# Shaping a minibinder against a phage endolysin

The target, an endolysin from unclassified Ounavirinae (possibly a single domain of it): MNTSQQGLRALMKSEAFRADAYQDSVGKWTIGYGTIKLDGKPVQKGQRITQERAAGALAEFCTGMEAALNTALLGADTKQHEFDAFINLGYNIGTAGMIGSSALRLHVEGNKRAAADAFLLWNKGTINGIKQTIVGLSNRRTRERAMYLNGVYVM

The starting binder, 87 residues long: MKKRIKVKFSGPKKKKKIKELEKKVSDFQEENQDEDDEDLPSFVGAVAFFAKQIAKKYGLKVKIFVDEKLKKVVKEKNIEFDFEVEE

The site is largely helical and nonpolar. Target residues A68, T71, A72, T95 and A96 offer small side chains, alongside the larger L74, I99, L104, R105 and V108. The binder meets them mainly with its second helix, helped by F28 on its first helix and N32 in the connecting loop.

All structures and binding outcomes here are computed predictions, with no measurements behind them. Each variant makes substitutions in the reference, the best binder so far, which at first is the starting design.

## The aromatic core and its neighbors

F49V+K57P alters two positions on helix 2. F49 rests against target I99, L104, R105 and V108, and K57 against target L74. For this variant, predicted binding is far worse. No reliable bound structure emerges. Valine probably cannot span the patch that phenylalanine covers, and proline may distort the helix.

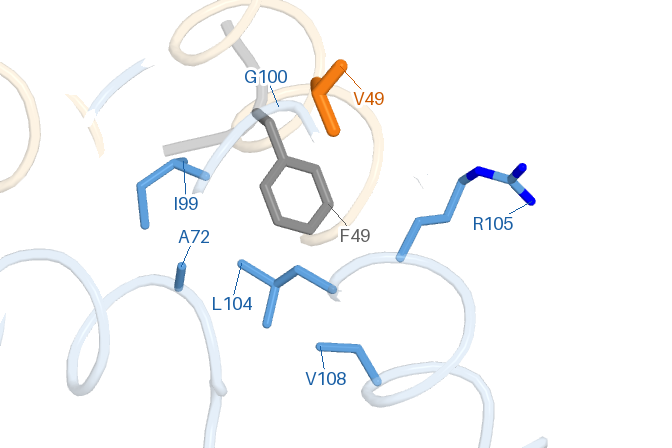
F49V near target I99, L104, R105 and V108, with the old side chain gray, the new one orange and target residues blue. The close-ups each come from a single predicted structure, whose polar contacts are dashed; some don't hold up in repeat predictions, and the text doesn't count them.

F28A+F49L+F50L replaces three rings: F49 on its patch, F28 against target A68 and I99, and F50 against target A68, T71 and I99. The computed consequence is greatly weakened binding. The binder finds no convincing placement. All three replacements are nonpolar, which suggests that size and shape matter as well as hydrophobicity.

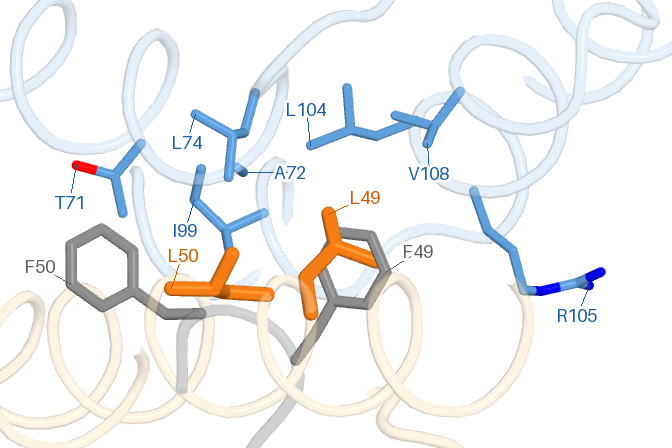
F49L and F50L among target T71, A72, I99, L104 and V108.

In K24N+F28L+Q53V, the F28 ring changes along with K24, which grazes target T71, and Q53, which touches target A72 and L74 and hydrogen-bonds to the A72 backbone. With these substitutions, modelled binding appears sharply diminished. The complex is too uncertain to read contacts from. Valine's side chain cannot make that hydrogen bond, a plausible cost on top of losing the ring.

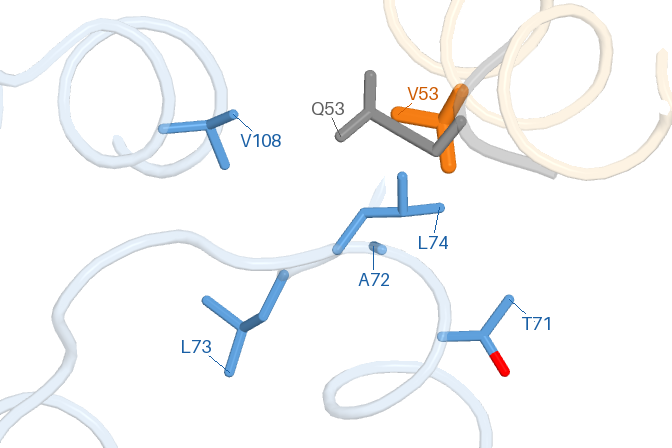
Q53V beside target A72, L73 and L74.

F28L+F43I pairs the same leucine with a change at F43, which lies against target A96. Frankly, this mutant looks like a large step backward in predicted binding. L28 shifts from target A68 and I99 to T95 and A96, and I43 makes no lasting contact. Binder N32 gains a hydrogen bond to the target A96 backbone, but F49 loses target L104 and V108, so the disturbance seems to spread across the interface.

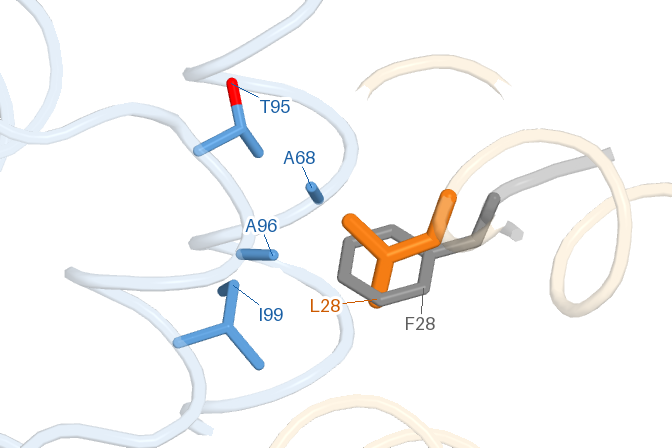
F28L with target A68, T95, A96 and I99.

F28M+F50Y changes the two rings that share target A68 and I99. Taken as a whole, the variant is expected to bind far less tightly than the reference. It has no dependable binding mode. Methionine lacks a flat face and tyrosine may bury a hydroxyl without a partner, so either could be responsible.

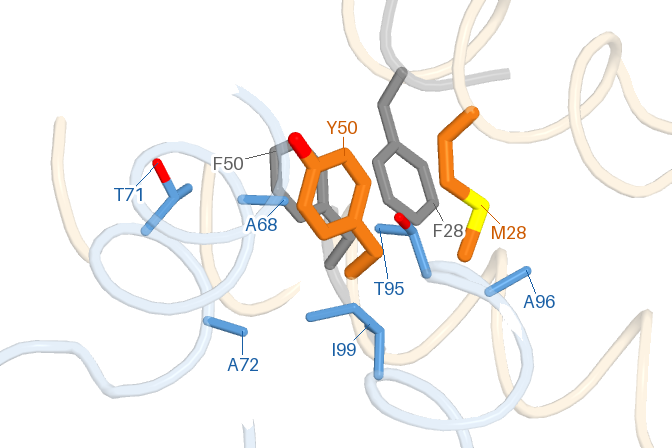
F50Y and F28M around target A68, T71 and I99.

Q53D+K56S replaces the glutamine bonded to target A72 and a lysine resting on target L74. Here the interface is predicted to bind much worse. No clear docking arrangement results. Aspartate is shorter than glutamine and, when charged, cannot donate a hydrogen bond, so it probably suits a backbone carbonyl poorly. The starting design is still the reference.

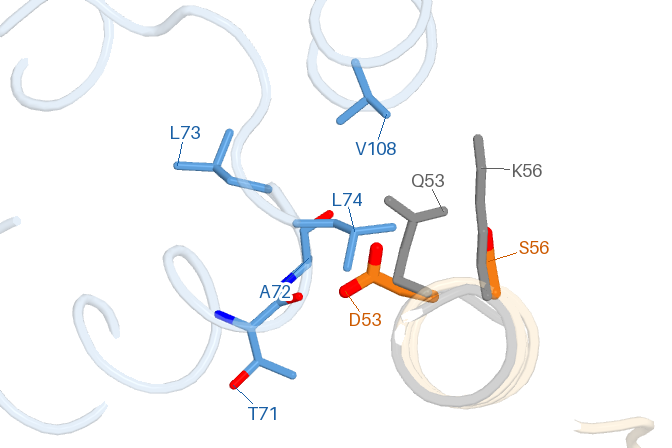
Q53D and K56S, laid onto the reference's pose, near target A72, L73 and L74.

## Along helix 2 and into the loop

S42N+K57Y changes S42, which has no stable target contact, and K57, which touches target L74. The predicted consequence is strengthened binding, and this variant becomes the reference. Y57 covers target L74 and G75, and N42 brushes target W122, while binder Q53 and K56 release L74. A flat ring may suit the exposed backbone at glycine, though the two substitutions cannot be credited separately.

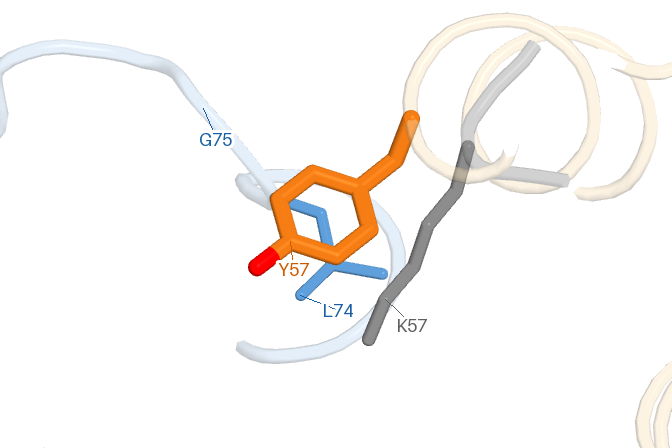
K57Y next to target L74 and G75.

K24M+D34P+Q53R starts from K24 skimming target T71, D34 making no regular contact, and Q53 bonded to target A72. In their presence, computed binding appears enhanced, and all three substitutions carry forward. R53 hydrogen-bonds to the backbones of target A72 and L74 and packs against A72 and V108, while M24 settles on target T71. In the loop, binder E35 gains a salt bridge to target K28, and binder N32 loses target A96. Arginine's reach and multiple donors plausibly help. P34, still without a steady contact, may stiffen the loop.

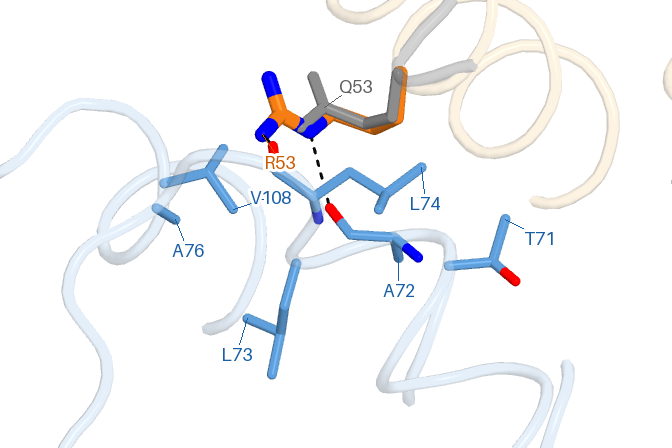
Q53R with target A72, L74, A76 and V108.

E35W+A46D replaces that salt-bridging glutamate and an alanine tucked against target A96 and I99. In the prediction, this mutant looks like a major step backward. The binder cannot be placed reliably. Pressing a charged aspartate onto a nonpolar surface is a likely cause, although the loop tryptophan may contribute.

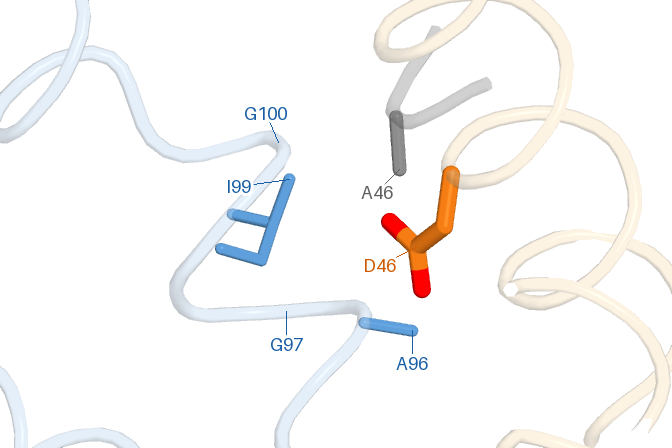
A46D facing target A96, G97, I99 and G100.

## The surface around target I99 and V108

F28W+R53K changes the ring on target A68 and I99 and the arginine bonded to target A72 and L74. This variant is expected to bind much less tightly than the reference. Its bound geometry is unresolved. Although both substitutions look conservative, tryptophan may be too bulky, and lysine keeps the charge without arginine's broad array of donors.

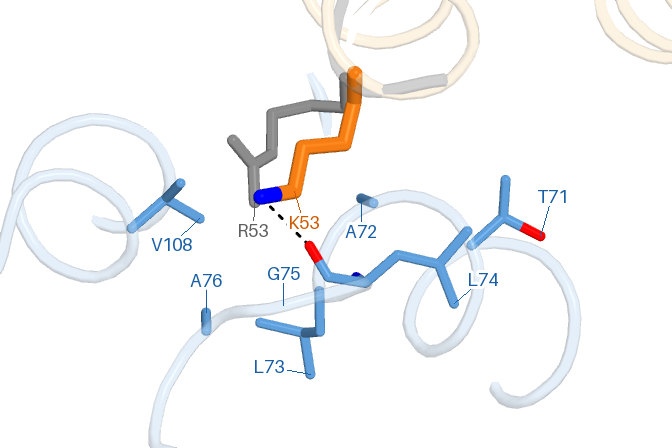
R53K near target A72, L74, G75 and V108.

N42E+F49V+R53L alters the light contact with target W122, the ring on the I99 and V108 patch, and the arginine that bonds to the target backbone. The modelled interface binds far worse. E42 meets target G97, but V49 keeps only target I99, and L53 only target A72, with no hydrogen bonds. Binder A46 also loses target I99. The shorter side chains at 49 and 53 probably leave too much of the site uncovered.

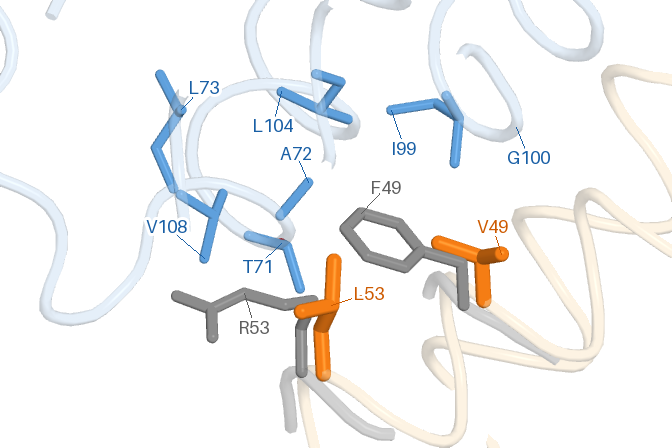
R53L and F49V among target A72, I99, L104 and V108.

F28L+F49Y modifies two rings that both touch target I99. The consequence is greatly weakened predicted binding. L28 only grazes target A68 and T95. Y49 retains target L104 and R105 but loses I99 and V108, and binder Y57 slips off target G75. The added hydroxyl may displace the ring, but F28L, present in earlier unfavorable variants, could also explain the result.

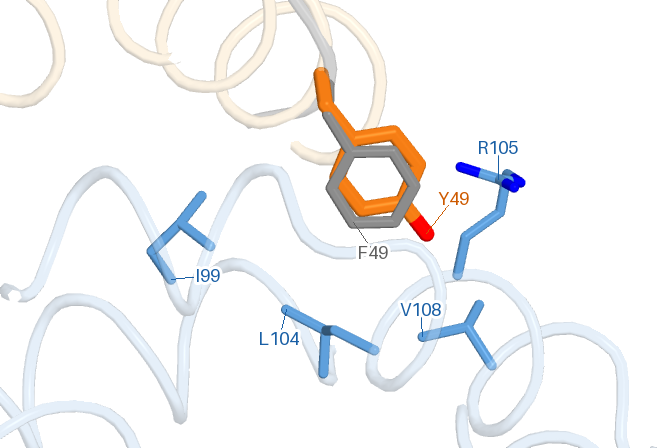
F49Y against target I99, L104, R105 and V108.

E35R+F49T+Y57V replaces the partner of target K28, the ring on target L104 and its neighbors, and the ring over target L74 and G75. With these changes, computed binding appears severely diminished. No trustworthy complex is obtained. Threonine and valine are small, beta-branched and less favorable in helices, so both packing and helix stability may suffer.

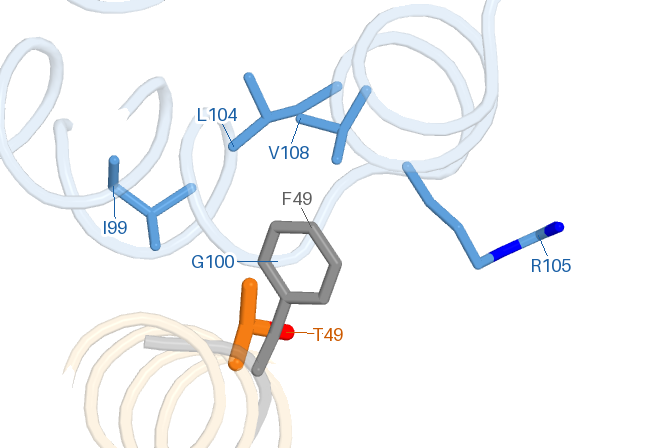
F49T beside target I99, G100, L104, R105 and V108.

## The loops and the surface near target G100

N32T+E35R changes two loop residues: N32, which touches target T95, and E35, which pairs with target K28. On predicted binding, this mutant looks like a wash, and the reference stays. T32 contacts target T95 and A96, while R35 has no steady partner. Either the salt bridge contributes little or the added packing offsets its loss. This also points to F49T, Y57V or both as the main trouble in the previous variant.

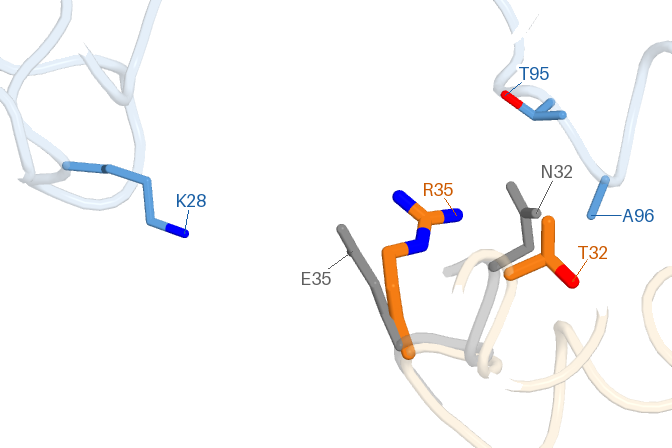
N32T and E35R with target K28, T95 and A96.

G45A+E80P changes a glycine in helix 2 and a loop glutamate, neither in regular contact with the target. The variant is expected to bind more tightly than the reference and replaces it. A45 rests on target G100, P80 lightly touches target R105, and binder N42 now packs against target G97 and W122. Alanine may fill the space above the target's glycine while steadying the helix, though proline's share is unknown.

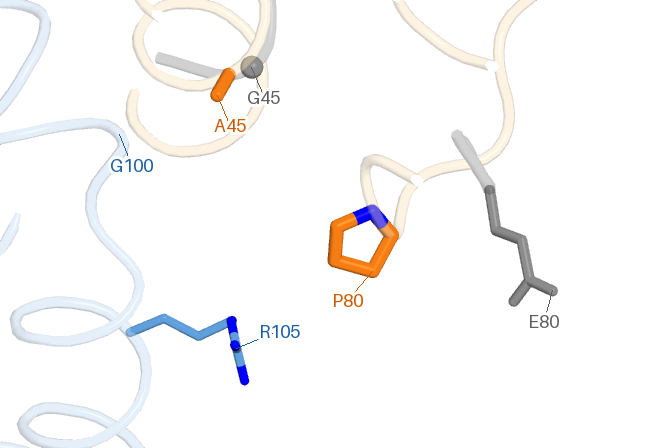
G45A and E80P near target G100 and R105.

## The interface as a whole

The best design carries K24M+D34P+S42N+G45A+Q53R+K57Y+E80P and is predicted to bind far better than the start.

Its sequence: MKKRIKVKFSGPKKKKKIKELEKMVSDFQEENQPEDDEDLPNFVAAVAFFAKRIAKYYGLKVKIFVDEKLKKVVKEKNIPFDFEVEE

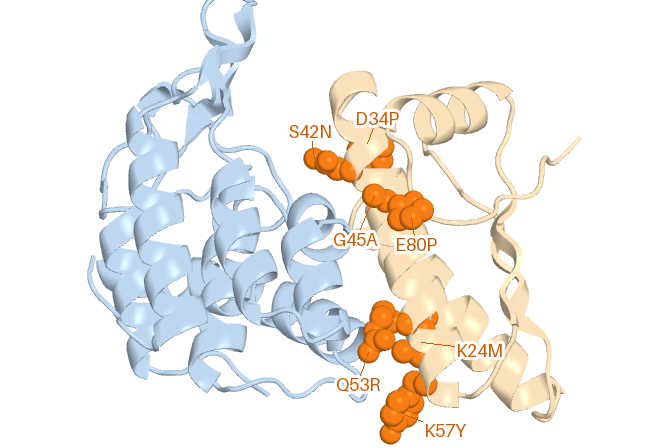
The final complex, with the target pale blue, the binder pale orange and side chains that differ from the start as orange spheres.

The predictions favor phenylalanine at binder positions 28, 49 and 50. In the final complex, F28 and F50 share target A68 and I99, while F49 covers target L104, R105 and V108. Every variant that changes one of these rings fares far worse, though none changes a single residue in isolation.

Around this core, they favor small nonpolar side chains at 45 and 46, close to target A96, I99 and G100. They also favor a long hydrogen-bond donor, arginine, at 53 for the backbone of target A72 and L74, and tyrosine at 57 over target L74 and G75. Binder N42 and I54 add supporting contacts, and loop positions 32 and 35 appear more tolerant.

The computed results argue against resizing the core rings or adding hydroxyls to them, putting aspartate at 46, using acidic, aliphatic or lysine side chains at 53, and placing proline or valine at 57.